The target is a DUF86 domain-containing protein from Campylobacterota.

Target sequence: MYDKEIVIDLLHHMIDATEKILHRNRDICSIDDYLQDDNSLMLLDSICMQLIAIGEAVKKIDKETDKKLFKNYTTIPWREVAGMRDILSHHYFDLNAEVVYEVTTEHILNLQTVLKEILNDYP

Starting nanobody, numbered sequentially along the chain: QVQLAESGGGLVQPGGSLRLSCSASGGIFGISRMGWYRQAPGKQRELVASIYFRRGGTTNYADSVKGRFTISRDNVEKRVYLEMNNLKPEDTAVYYCNAIRGFGLYWGQGTQVTVSS

Every structure and binding outcome here is computed; nothing is measured.

What is the expected affinity change for the I28L/S32A/R33Y/R54K mutant?

Prediction: An increase, and this mutant becomes the running best. In the binder's CDR1, A32 rests against target E102, replacing a hydrogen bond. Y33 gives up arginine's salt bridge to target E98 but lies against both E98 and L95, a reasonable fit for an aromatic ring. In CDR2, K54 keeps the salt bridge to target E102 and leaves E106. Binder residue 28 makes no lasting contact either way. Elsewhere, binder Y52 and R55 reach target Y101, while binder R101 loses its salt bridge to target E80. No single edit can take the credit.

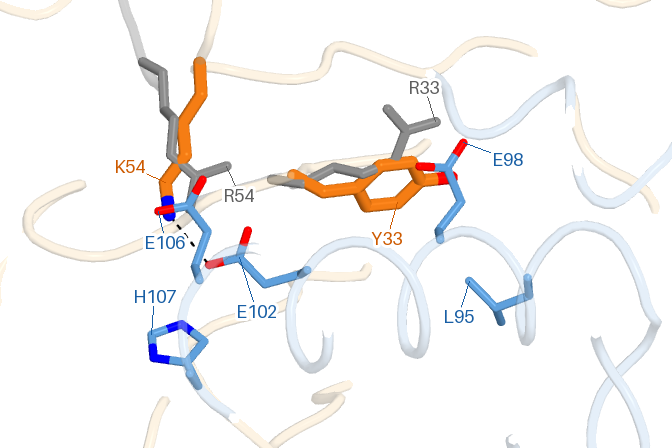
R54K and R33Y near target L95, E98, E102 and E106, with old side chains gray, new ones orange and target residues blue. Dashes in these pictures mark polar contacts in a single prediction; the discussion ignores those that don't recur across predictions.

Is binding better after F29S/F53L, or not?

Prediction: Better, yes, and both edits join the running best. Neither binder position 29 in CDR1 nor 53 in CDR2 touches the target consistently, before or after, so the contacts do not explain the gain.

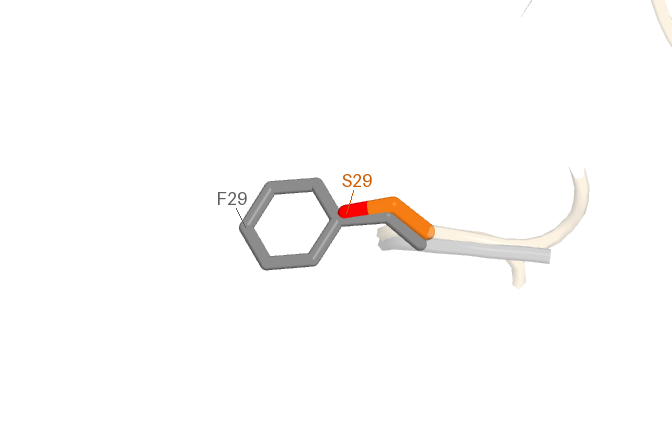
F29S, with no target residue close enough to be drawn.

Up, down, or flat: binding after G102D/L105Y?

Prediction: Down, sharply. In the running best, CDR3 residue G102 only grazes target E102, V103 and H107, while binder L105 sits against hydrophobic target I87 and L95. The mutant yields no reliable binding pose. Tyrosine may be too bulky for the leucine's place, but this pair cannot separate the two edits.

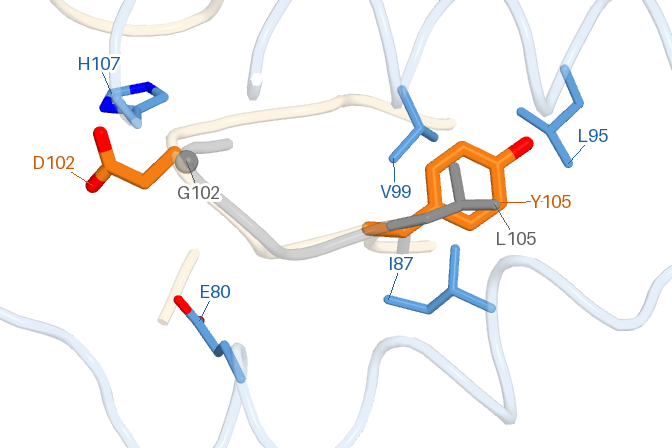
L105Y and G102D near target E80, I87, L95, V99 and H107.

Is the N98R mutant a stronger binder?

Prediction: No, it's a weaker binder. N98, at the base of CDR3, just brushes target L95, whereas arginine forms a salt bridge with target E98. Other contacts shift: binder Y33 trades target E98 for I31, binder Y52 loses I31, and binder Y37 and S50 reach target L95 and E98, respectively. The rearrangement may cost more than the new charge pair returns.

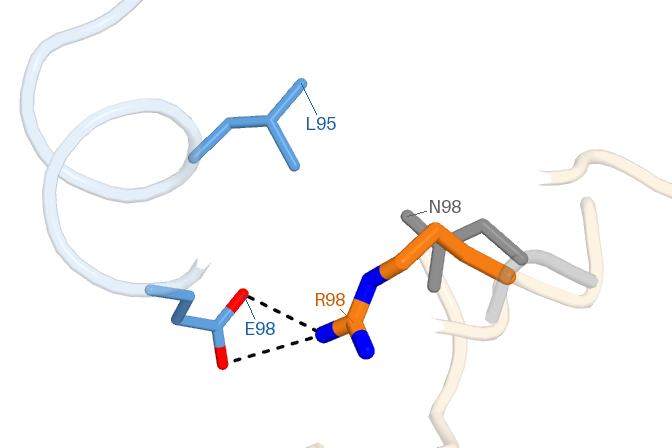
N98R beside target L95 and E98.

How is the thermodynamic favourability of binding affected by Y33F/I100Q/F103I/G104E?

Prediction: It goes down a long way, and the binder adopts a different pose. Binder F103 lies among target P77, E80, V81, M84, V103, H107 and L111; isoleucine keeps only E80. Binder I100 covers target E98, V99 and E102; glutamine instead meets L95 and I87, hydrogen-bonding to the latter's backbone. Binder F33 meets target Y92 and L95 rather than L95 and E98, and binder E104 only skims target E80. Lost hydrophobic packing in CDR3 is a plausible cause, though no edit is isolated.

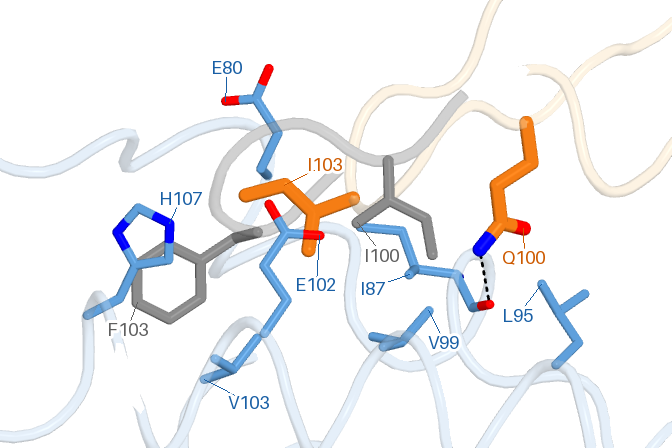
F103I and I100Q near target E80, I87, L95, V99, E102, V103 and H107.

What is the expected affinity change for the Y52F/R55F/I100L/Y106V mutant?

Prediction: A large decrease, with no dependable model of the complex. In the running best, binder Y52 touches target I31, binder R55 grazes target Y101, binder I100 covers target E98, V99 and E102, and binder Y106 hydrogen-bonds to target E80. Valine's side chain cannot make that bond, but any of the edits could contribute.

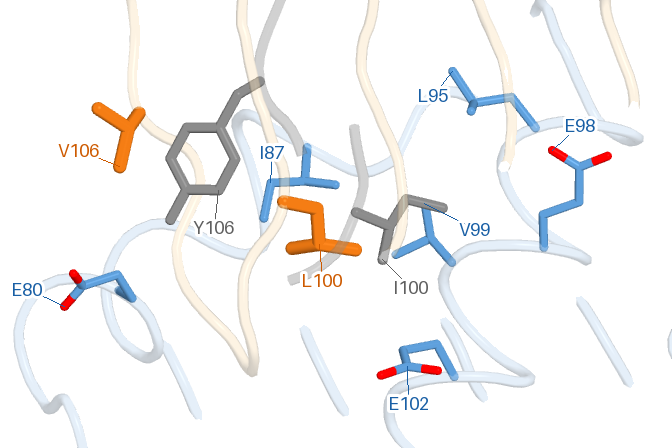
I100L and Y106V near target E80, I87, L95, E98, V99 and E102.

Is binding better after F103V, or not?

Prediction: Not. It's far worse, and no convincing pose emerges. This edit isolates the CDR3 phenylalanine, whose ring fills a largely nonpolar pocket that includes target P77, V81, V103 and L111. Valine is hydrophobic too, but probably too small to fill it.

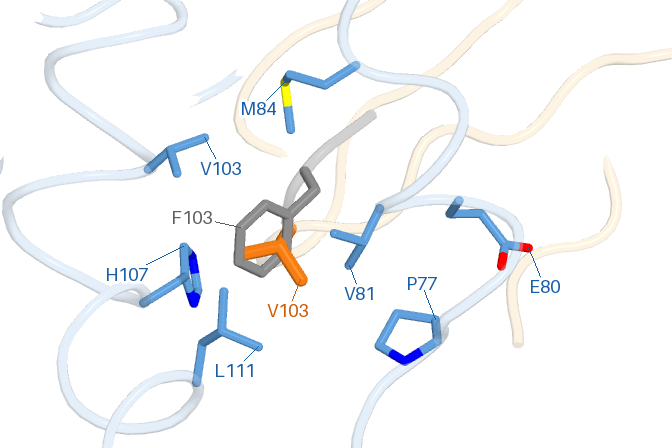
F103V among target P77, E80, V81, M84, V103, H107 and L111.

Up, down, or flat: binding after Y33S/F103R?

Prediction: Down, steeply, with no trustworthy pose. Serine removes the CDR1 ring lying on target L95 and E98, and arginine puts a charge where binder F103 meets mostly nonpolar side chains. The result fits a need for phenylalanine there, although Y33S may add to the loss.

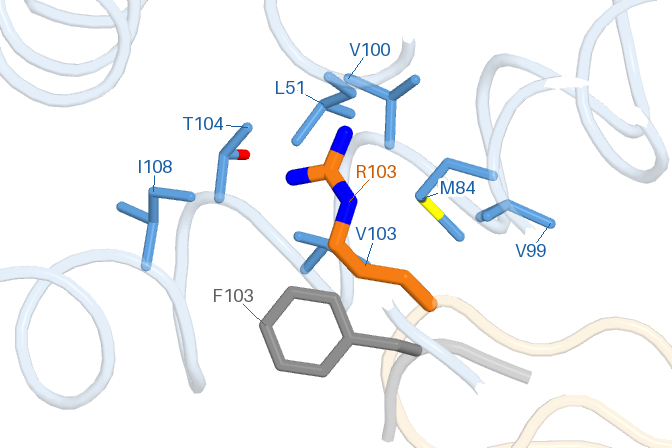
F103R, laid onto the earlier design's pose, near target L51, M84, V99, V100, V103, T104 and I108.

Is the A32P mutant a stronger binder?

Prediction: No, it's a much weaker binder. Proline touches target E102 just as alanine does, and binder K54 even adds a salt bridge to target E106. These contacts do not account for the drop. Proline's restricted backbone may suit CDR1 poorly.

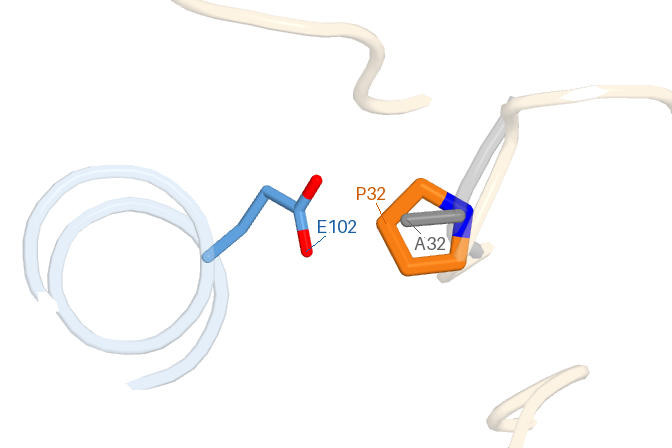
A32P beside target E102.

How is the thermodynamic favourability of binding affected by Y52R?

Prediction: It goes up, and the edit joins the running best. In CDR2, tyrosine touches only target I31. Arginine keeps that contact and also lies along target E98, forming a salt bridge. Binder K54 now packs against target E102, and binder R55 gains a salt bridge to it. A long, positive side chain seems well suited to this acidic patch. N98R also reaches target E98, so where the charge comes from appears to matter.

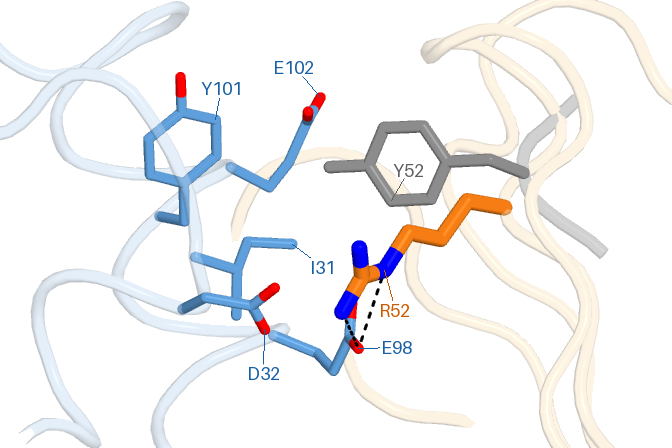
Y52R near target I31, D32, E98, Y101 and E102.

What is the expected affinity change for the G102T mutant?

Prediction: A large decrease. Where the CDR3 glycine hardly meets the target, threonine touches target P77 and H107 and hydrogen-bonds to E80. Binder R101 and F103 also gain bonds to target E80, while binder Q1 loses one. The added contacts leave the loss unexplained; threonine's branching close to the backbone may strain the loop.

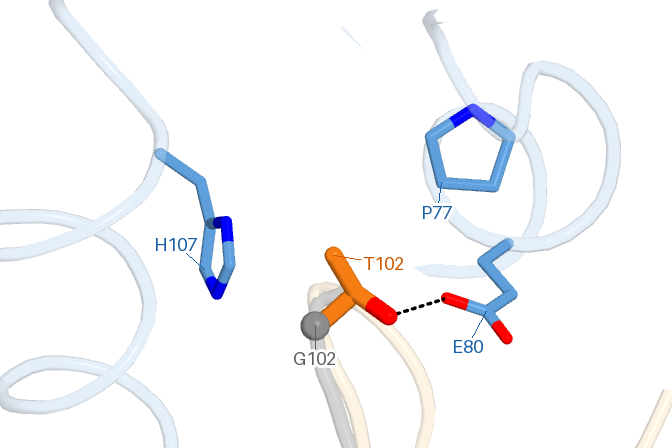
G102T near target P77, E80 and H107.

Is binding better after R52N/L105T, or not?

Prediction: Not. It's much worse. Binder N52 scarcely reaches target I31 and E98, and the salt bridge is gone. Binder T105 keeps target I87 but loses L95, which binder I100 now touches. Both side chains are shorter than those they replace, and either loss could matter.

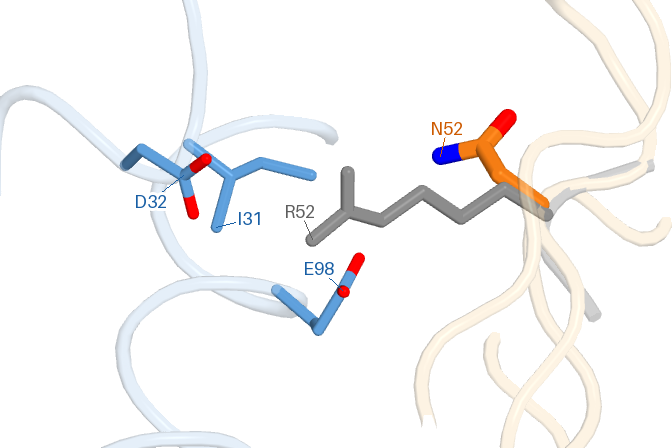
R52N near target I31, D32 and E98.

Up, down, or flat: binding after G102D?

Prediction: Flat, or nearly so, and the running best keeps its glycine. Aspartate settles against target H107 with no clear benefit. This CDR3 position can therefore accept a side chain. The earlier G102D/L105Y loss now points toward the tyrosine or the combination, although that mutant also lacked Y52R.

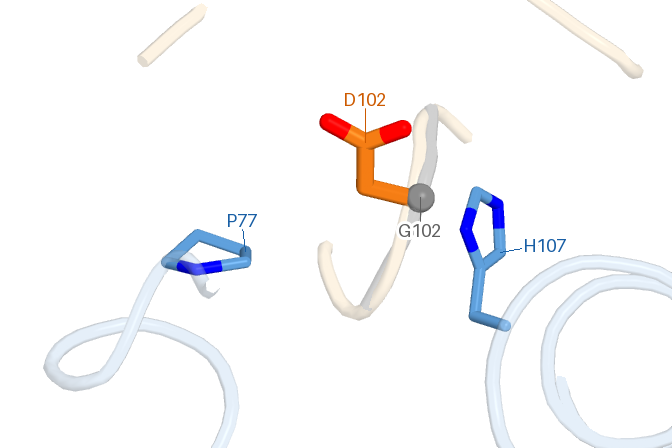
G102D beside target P77 and H107.

Is the I100P mutant a stronger binder?

Prediction: No, it's a far weaker binder. The CDR3 isoleucine spans target E98, V99 and E102, whereas proline meets L95 and V99. Binder Q1, A32 and R52 also lose contacts with target E80, E102 and I31, respectively, though binder F103 gains target M84. Proline probably alters the loop and how the whole binder sits.

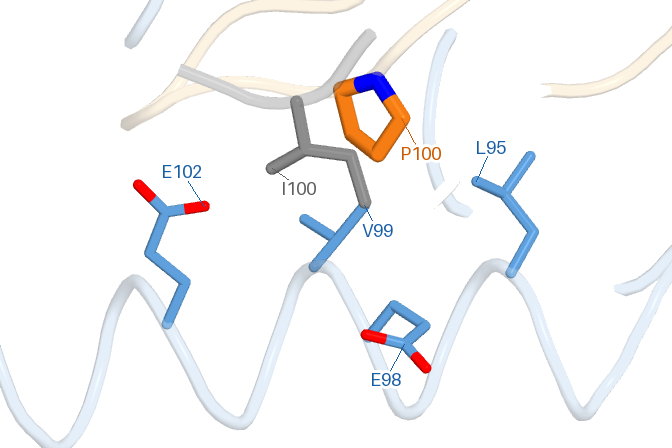
I100P near target L95, E98, V99 and E102.

How is the thermodynamic favourability of binding affected by L105Q?

Prediction: It goes down. In CDR3, glutamine touches target I87 and L95 just as leucine does. With the same partners, the likely difference is chemistry: a polar amide is a poorer match for two hydrocarbon side chains.

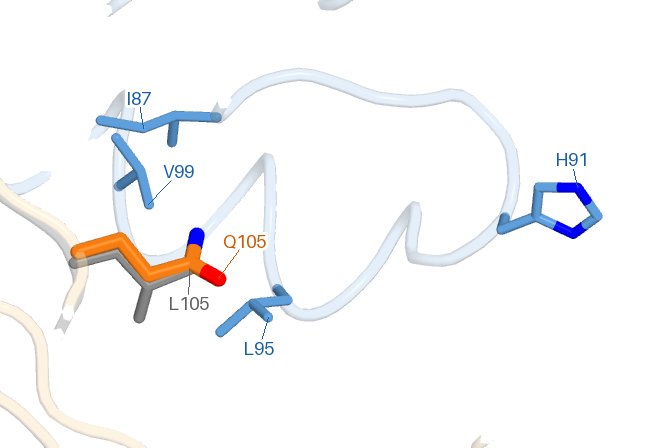
L105Q near target I87, H91, L95 and V99.

What is the expected affinity change for the N98Y/G102M/F103N/G104Y mutant?

Prediction: A large decrease, with no credible pose. Binder N98, G102 and G104 only graze the target, near its L95, H107 and I87 respectively, and all become bulky. Meanwhile, small, polar asparagine replaces the pocket-filling binder F103. Losing that ring could be enough, judging by F103V, but crowding in CDR3 may contribute.

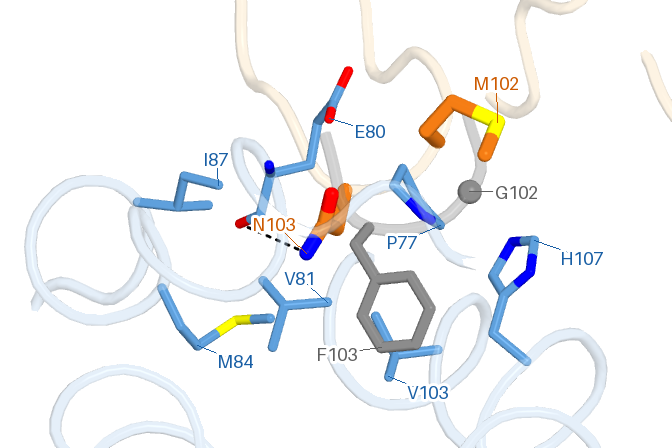
F103N and G102M near target P77, E80, V81, M84, I87, V103 and H107.

Is binding better after L105G, or not?

Prediction: Not. It's worse. Leucine covers target I87 and L95, while glycine only brushes I87. Binder I100 picks up target L95, apparently without making up the difference. Together with L105Q, this suggests the site rewards a nonpolar side chain of about leucine's size.

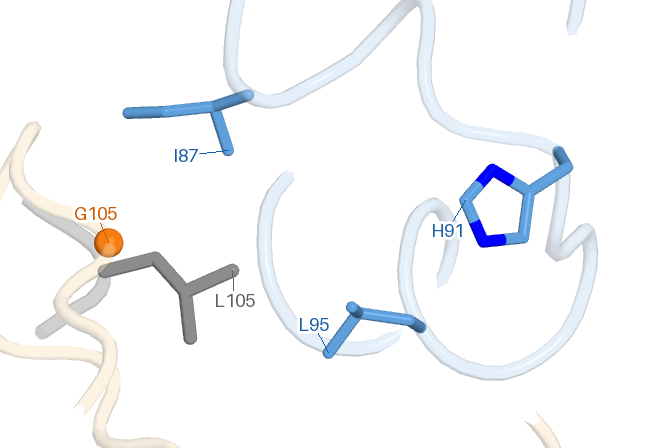
L105G near target I87, H91 and L95.

The overall best is the running best after Y52R, carrying I28L/F29S/S32A/R33Y/Y52R/F53L/R54K. It has a confidently modelled interface and is predicted to bind far better than the starting nanobody.

Final sequence: QVQLAESGGGLVQPGGSLRLSCSASGGLSGIAYMGWYRQAPGKQRELVASIRLKRGGTTNYADSVKGRFTISRDNVEKRVYLEMNNLKPEDTAVYYCNAIRGFGLYWGQGTQVTVSS

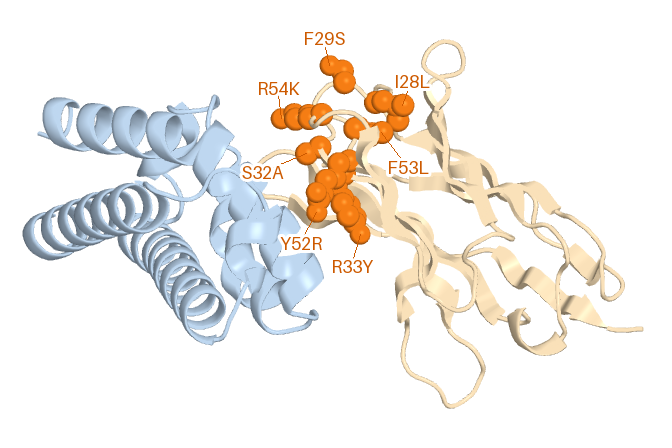
The whole final complex, with the target pale blue, the binder pale orange and side chains that differ from the start as orange spheres.

Against this target, the predictions favour a hydrophobic CDR3 beside a positively charged CDR2. Binder position 103 calls for phenylalanine in the pocket formed by target P77, E80, V81, V103, H107 and L111; every mutant replacing it fares far worse. Leucine at binder 105 suits target I87 and L95, and isoleucine at binder 100 suits target E98, V99 and E102. Binder Y106 and Q1 add hydrogen bonds to target E80, with Q1 also reaching R79.

In CDR2, the predictions favour arginine at 52, touching target I31 and pairing with E98. Binder K54 and R55 pair with target E102, and R55 also reaches target Y101, T105 and E106. In CDR1, A32 rests on target E102 and Y33 on target L95 and E98. The benefit of A32, Y33 and K54 is seen only as part of a group.

The predictions argue against proline at binder 32 or 100, threonine at 102, arginine at 98, a smaller side chain at 103, and glutamine or glycine at 105. They also caution against trusting an added salt bridge or hydrogen bond by itself, since several mutants gain one and are still expected to bind less well.